Engineer: The target is a bacterial gluconokinase: MPAAPDPKAPLPVVVMGVSGSGKSTVAAQLAGRIGLPYIDGDDLHPQSNVDKMHAGTPLDDEDRWPWLDRVAATLNERSAGQGGVILACSALKRAYRDRLRTGTGGNVRFAFLDVDMDEIERRLKRRVHHFMPAHLLQSQFDTLERPGPDETDVLTVPAHGPAEDLVADLARRLGR

The starting minibinder is: MTKEEVAEIIQIILAIMQKYDKDLSEEEKEIAKGVLLDGLPEHLKSLLDGLYKAFPNDPILQKYYSQ

Modelled complex:
Amino acid sequence: MPAAPDPKAPLPVVVMGVSGSGKSTVAAQLAGRIGLPYIDGDDLHPQSNVDKMHAGTPLDDEDRWPWLDRVAATLNERSAGQGGVILACSALKRAYRDRLRTGTGGNVRFAFLDVDMDEIERRLKRRVHHFMPAHLLQSQFDTLERPGPDETDVLTVPAHGPAEDLVADLARRLGR
Amino acid sequence: MTKEEVAEIIQIILAIMQKYDKDLSEEEKEIAKGVLLDGLPEHLKSLLDGLYKAFPNDPILQKYYSQ
Repeated sequence: MPAAPDPKAPLPVVVMGVSGSGKSTVAAQLAGRIGLPYIDGDDLHPQSNVDKMHAGTPLDDEDRWPWLDRVAATLNERSAGQGGVILACSALKRAYRDRLRTGTGGNVRFAFLDVDMDEIERRLKRRVHHFMPAHLLQSQFDTLERPGPDETDVLTVPAHGPAEDLVADLARRLGR
Repeated sequence: MTKEEVAEIIQIILAIMQKYDKDLSEEEKEIAKGVLLDGLPEHLKSLLDGLYKAFPNDPILQKYYSQ
């Protein structure tokens, strides 16, 4: 029978932030730098959520709870093996982060990519193709419940500048 | 907007995102995925409008916007 997780095993890390903050890029590069697997949390949606998306039916929070439970289960599975995992998940609302905390028994760390909307808009406007209206970004920032001071498991990373510098800073702060 | 119209927009967005995967930045793909998962009709239409602006010669987009 497998033993209880080694208390010295590294905690899994959830890289969170609004869409456009670069959380997938940072999570993938961090995982590569420290030798851990990368998982996109959006790939863990149950088929019923995928079906609702394809049918044009918006997801609600009742749809998100089973998804967040699958994210927590994945974090737990990878913590039990001695490697850990870096997972990208927007986790915009406090209730979503609390669901992950409950499901992992608190054995999770968050890295919040703190970027303002103007910076994301500048990144997008440098492209040849004008892709995103500003109101799509605004809805992300309207949804975001920034980590509070009591969320001591969150590392806030000011996310301006090259992704490589953010990743190096985050790896250092995670003791890696 | 009807459920059928929203579903059509979603199918076009998915097809365009797949077709132009190499032409889109990771930031653009991340934003589009968030809009798709939220499923709000107003946001889906705005995303489709943005894709049309980016790829105005795509025949699927031209067909949709011509009718």

Where does it sit?

Analyst: Its middle helix lies against the target's Ser19 to Lys23 stretch and reaches Asp40, Asp42 and Arg64. Its first helix meets the target near Gly56, and its third runs along His129 to Leu136. All structures and binding outcomes here are computed estimates, and none has been measured.

Engineer: The first mutant has tyrosine in place of Leu24 and arginine in place of Glu28. How should it rank against the starting binder?

Analyst: Far below it, with no reliable pose predicted. Both original residues rest on the target's Phe131, and Glu28 forms a salt bridge with its Arg127. Arginine could turn that attraction into repulsion, and tyrosine could crowd the ring, but their effects can't be separated.

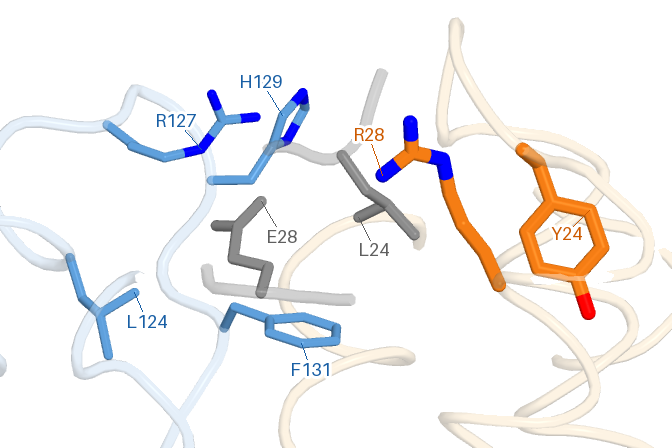
Tyr24 and Arg28 laid onto the earlier pose near Arg127 and Phe131, with old side chains gray, new ones orange and target residues blue. The close-ups each come from a single predicted structure, whose polar contacts are dashed; only those that persist from model to model count as bonds in the text.

Engineer: With leucine in place of the binder's Glu30, would the complex be more or less stable?

Analyst: Much less stable, by prediction, and no convincing pose emerges. Glu30 hydrogen-bonds to the target's backbone at Gly20 and Gly22 and pairs with its Lys23. Backbone amides beside a lysine make a natural home for a negative charge, which leucine cannot supply.

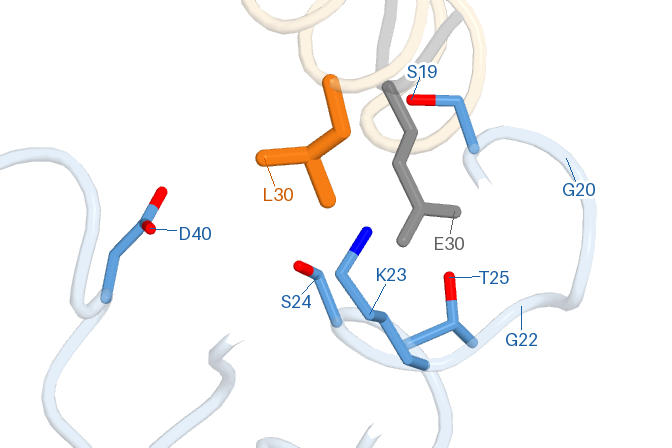
Leucine in place of Glu30, beside the target's Gly20, Gly22 and Lys23.

Engineer: Would phenylalanine in place of Val6, in the binder's first helix, be a step backward?

Analyst: Yes, predicted binding worsens. Either side chain sits against the target's Gly56, so the ring finds no new partner. The binder's Ile10 picks up the target's Met53, while its Glu28 stops packing against Arg127. The extra bulk may disturb how the binder sits.

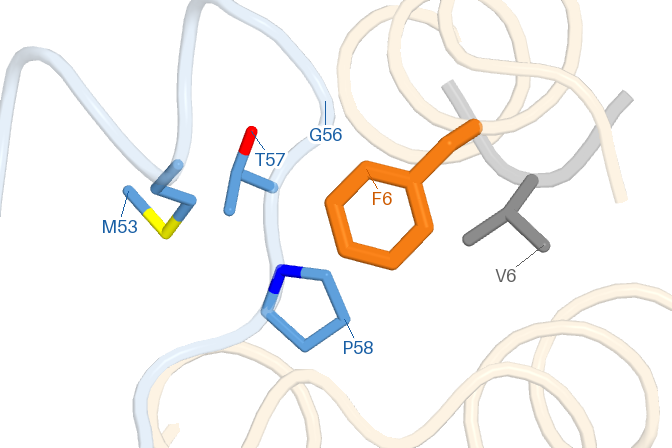
Phenylalanine in place of Val6, near the target's Met53, Gly56 and Thr57.

Engineer: Does the binder hold on more tightly with lysine in place of its Leu51?

Analyst: Seemingly not; its predicted grip loosens drastically, leaving no trustworthy pose. Leu51, in the third helix, lies against the target's Phe131. A charged side chain is probably a poor substitute in that greasy contact.

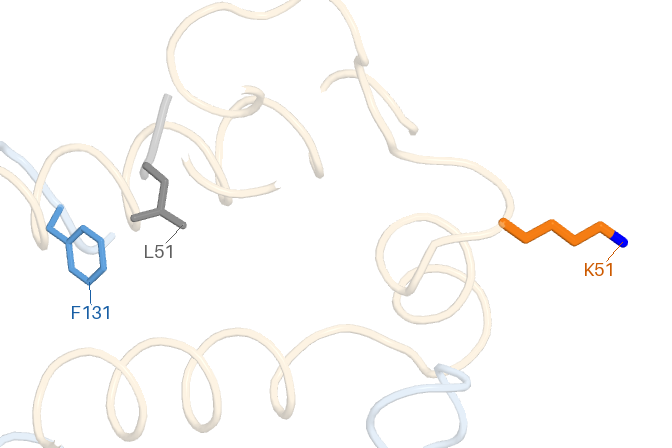
Lysine in place of Leu51, laid onto the earlier pose beside the target's Phe131.

Engineer: Before I order leucine in place of the binder's Phe55, does it hurt binding?

Analyst: Yes, predicted binding suffers badly, and the pose becomes uncertain. Phe55, in the loop after the third helix, leans on the target's His129. Leucine is still hydrophobic, so the ring's size or flat face may matter, though that lone contact hardly explains so large a loss.

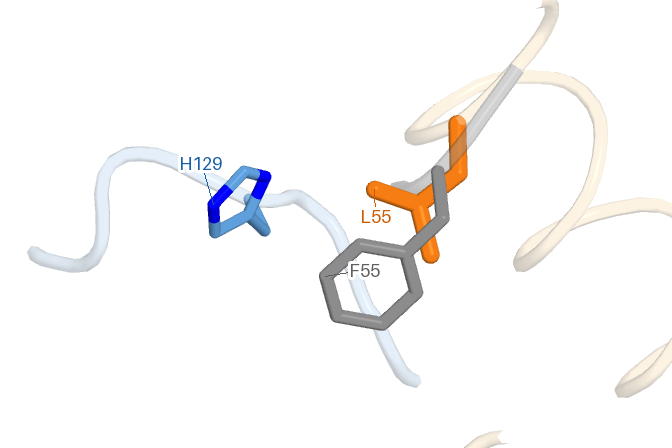
Leucine in place of Phe55, laid onto the earlier pose beside the target's His129.

Engineer: How does phenylalanine in place of Leu37, in the binder's middle helix, rank against the best design so far?

Analyst: Above it in the predictions, so the swap is carried forward. Leucine touches the target's Asp42 and His45; phenylalanine keeps both and reaches Met53 and Leu59 too. The ring appears to fill a hydrophobic space that leucine leaves open. The binder's Ala7 also meets the target's Ala55, although its Glu28 loses packing against Arg127.

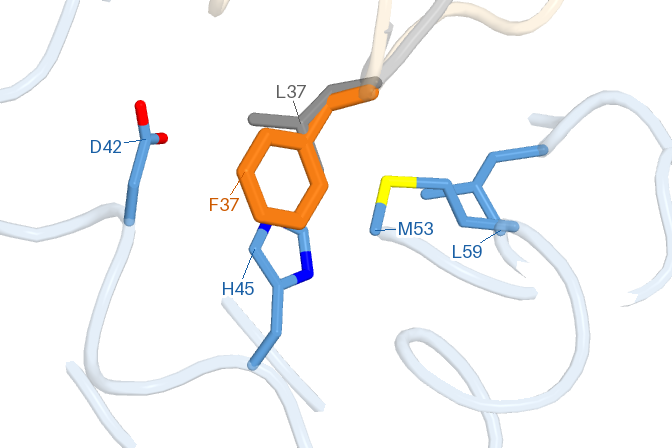
Phenylalanine in place of Leu37, among the target's Asp42, His45, Met53 and Leu59.

Engineer: Would asparagine in place of the binder's Gln11 make that complex more or less stable?

Analyst: About equally stable, as modelled, so Gln11 stays. From the first helix it only grazes the target's His54, and the shorter asparagine has no consistent partner. There seems little contact to lose.

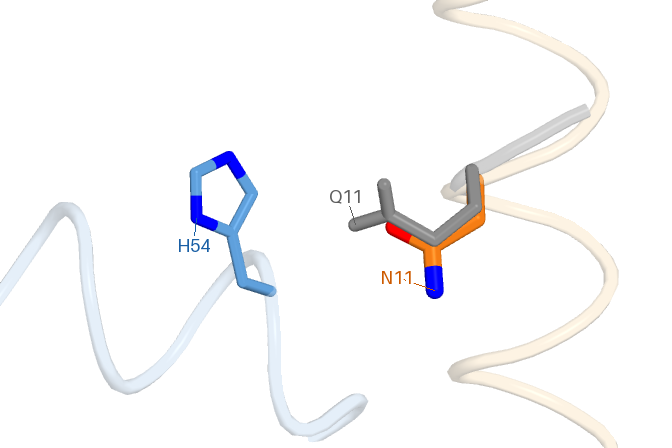
Asparagine in place of Gln11, near the target's His54.

Engineer: Would methionine in place of the binder's Glu30 be a step backward?

Analyst: Yes, binding is expected to worsen. Methionine fits against the target's Lys23, Ser24 and Ala88, but gives up the salt bridge and the hydrogen bonds to the backbone of Gly20, Gly22, Lys23 and Ser24. Together with the leucine result, that suggests packing cannot replace the carboxylate.

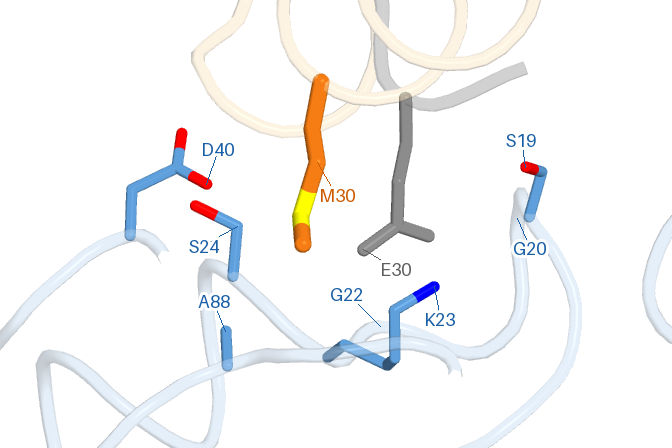
Methionine in place of Glu30, near the target's Gly20, Lys23, Ser24 and Ala88.

Engineer: Does the binder hold on more tightly with asparagine in place of Asp38 and glutamate in place of His43?

Analyst: Seemingly yes, by prediction, and both swaps join Phe37 in the best design so far. In the middle helix, Asn38 trades a salt bridge with the target's Arg64 for a hydrogen bond. In the third, Glu43 keeps histidine's contact with the target's Leu136 and adds hydrogen bonds to Ser139 and the backbone of Gln138 and Ser139. Those bonds could explain the gain, but neither swap is tested alone.

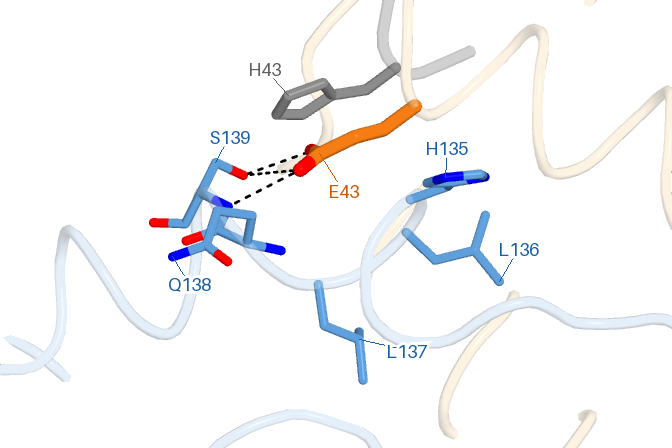
Glutamate in place of His43, beside the target's Leu136, Gln138 and Ser139.

Engineer: Does valine in place of Ala54, in the binder's third helix, hurt binding?

Analyst: Yes, modelled binding suffers. Alanine touches the target's His130, and valine reaches Arg127 as well, but the whole pose shifts. The binder's Glu30 loses its contact with the target's Ser19 and its hydrogen bond to Gly20. A branched side chain here may lever the binder away from more valuable contacts.

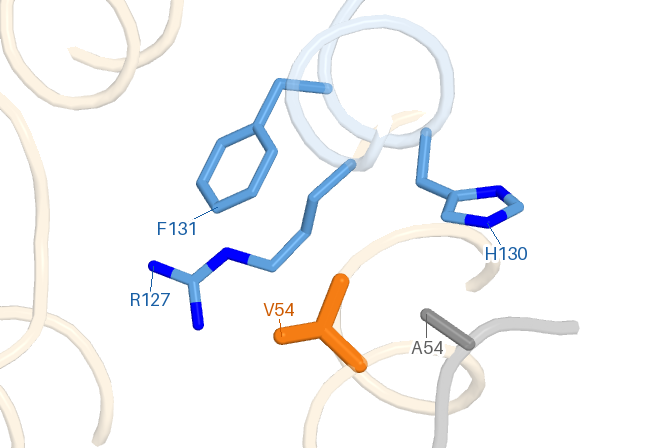
Valine in place of Ala54, near the target's Arg127, His130 and Phe131.

Engineer: How does asparagine in place of Gln11 rank now that the binder carries Asn38 and Glu43?

Analyst: Below the best design so far, in this prediction. Glutamine has no lasting target contact here, and asparagine just brushes the target's His54, so the local contacts don't explain the drop. Farther off, the binder's Ile31 loses the target's Leu136, and its Ser46 loses packing against His135. A swap that is neutral in one design need not be in another.

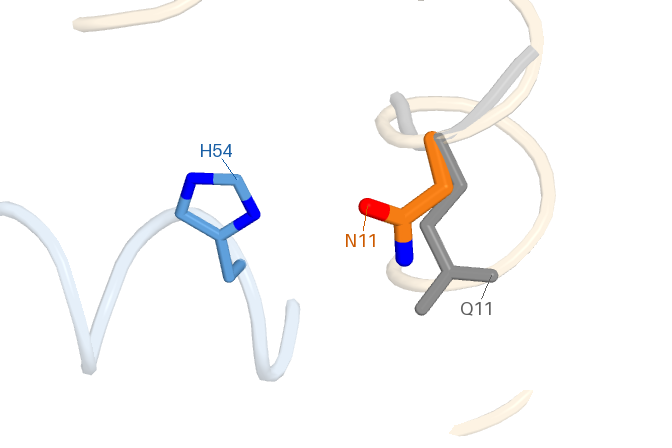
Asparagine in place of Gln11, with the target's His54 drawn.

Engineer: With alanine in place of the binder's Val6, would the complex be more or less stable?

Analyst: Less stable, as computed. Alanine still touches the target's Gly56, but the binder's Lys3 no longer does, and its Ile31 leaves Leu136 and Leu137 while picking up Met132. With phenylalanine also unfavorable, a medium-sized side chain may seat this helix best.

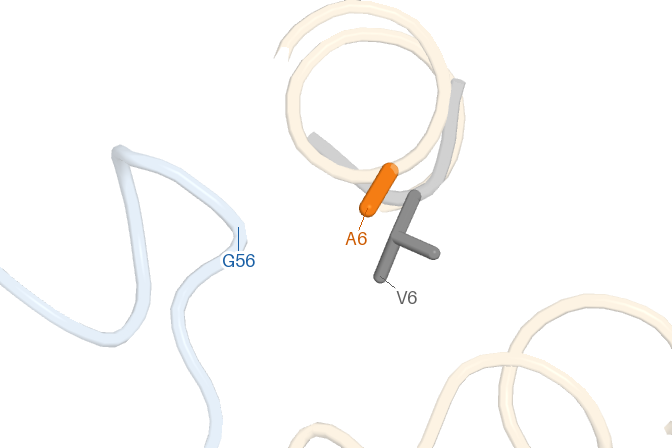
Alanine in place of Val6, beside the target's Gly56.

Engineer: Would alanine in place of the binder's Asn38, with leucine in place of its Lys53, be a step backward?

Analyst: Yes, predicted binding weakens. Ala38 cannot hydrogen-bond to the target's Arg64 and only skims Pro58 and Ser139. Lys53 rests against the target's His130, whereas leucine finds no regular partner. Either loss could be responsible.

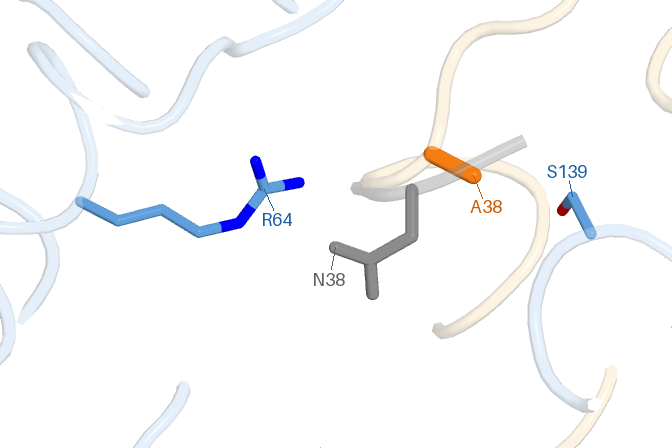
Alanine in place of Asn38, near the target's Arg64 and Ser139.

Engineer: Does the binder hold on more tightly with alanine in place of Ile10, in its first helix?

Analyst: Seemingly yes; the predictions favor it, and Ala10 is carried forward. Isoleucine presses on the target's Met53, while alanine only lightly touches Met53 through Gly56. The binder's Leu14, Leu24 and Glu27 gain contacts with the target's His54, Phe131 and Gly20 respectively, though a few others go, including its Lys33 salt bridge to Asp43. Removing bulk may let the helices settle more comfortably.

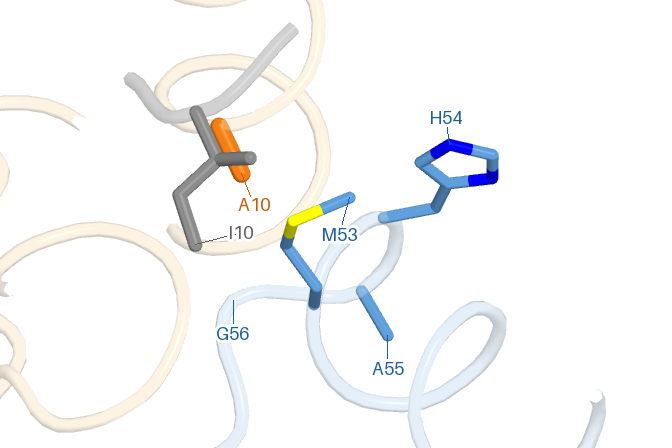
Alanine in place of Ile10, facing the target's Met53, His54, Ala55 and Gly56.

Engineer: Before I order tryptophan in place of the binder's Glu43, does it hurt binding?

Analyst: Yes, predicted binding suffers severely. Glutamate's listed contact in this design is with the target's Leu136. Tryptophan keeps that and adds Ser139, but the binder's Leu47 loses its own hold on Leu136. The large ring may crowd out its neighbor, though the contacts only partly explain the size of the drop.

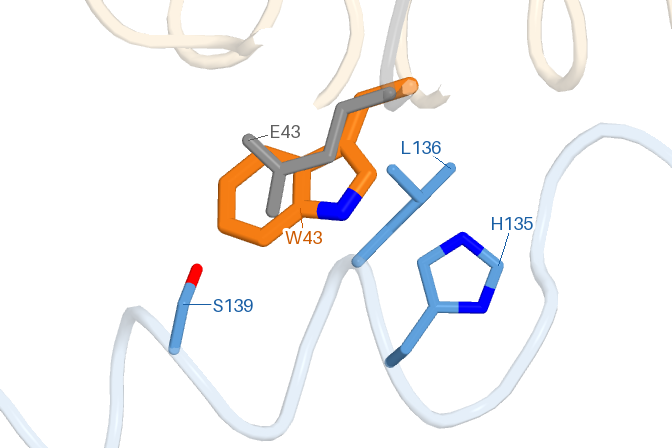
Tryptophan in place of Glu43, near the target's His135, Leu136 and Ser139.

Engineer: How does a mutant with glutamine in place of Val6 and valine in place of Ser46 rank?

Analyst: Level with the best design so far, by prediction, so neither swap is kept. Gln6 still lies against the target's Gly56 and adds a hydrogen bond to its backbone. Val46, in the third helix, exchanges serine's hydrogen bond to the target's His135 for packing against Pro133 and Leu136. The swaps could each be neutral, or could cancel.

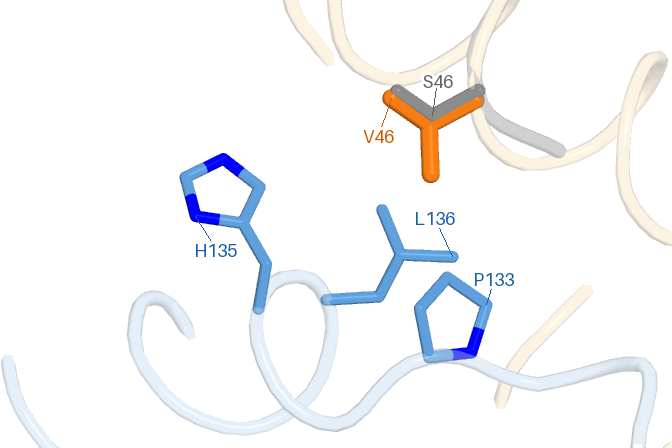
Valine in place of Ser46, near the target's Pro133, His135 and Leu136.

Engineer: Which design comes out best overall?

Analyst: The one carrying Ala10, Phe37, Asn38 and Glu43. It is predicted to bind far better than the starting binder, with a confidently modelled interface.

Its sequence is: MTKEEVAEIAQIILAIMQKYDKDLSEEEKEIAKGVLFNGLPEELKSLLDGLYKAFPNDPILQKYYSQ

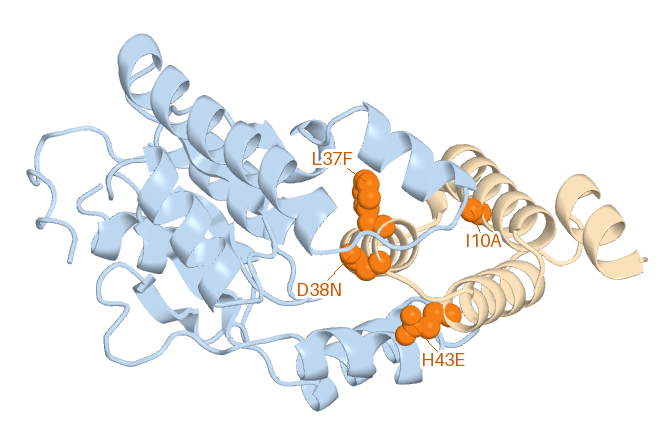
The final complex, with the target pale blue, the binder pale orange and side chains that differ from the start as orange spheres.

Engineer: What does this target want from a binder?

Analyst: The predictions favor glutamate at binder position 30, bonded to the target's Gly20 to Ser24 backbone and Lys23, and phenylalanine at 37, reaching Met53 and Leu59. They favor a hydrophobic face, with the binder's Leu24, Ile31, Val35, Leu47 and Leu51 covering the target's Phe131, Met132 and Leu136, and they prefer keeping the binder's Phe55. Its Lys33 pairs with the target's Asp40 and Asp42, while Asn38 and Glu43 are supported as a pair.

Elsewhere on the binder, they favor alanine at 10 and 54 and a medium-sized residue at 6. They argue against hydrophobic replacements at 30, lysine at 51, tyrosine at 24 combined with arginine at 28, and large rings at 6 or 43.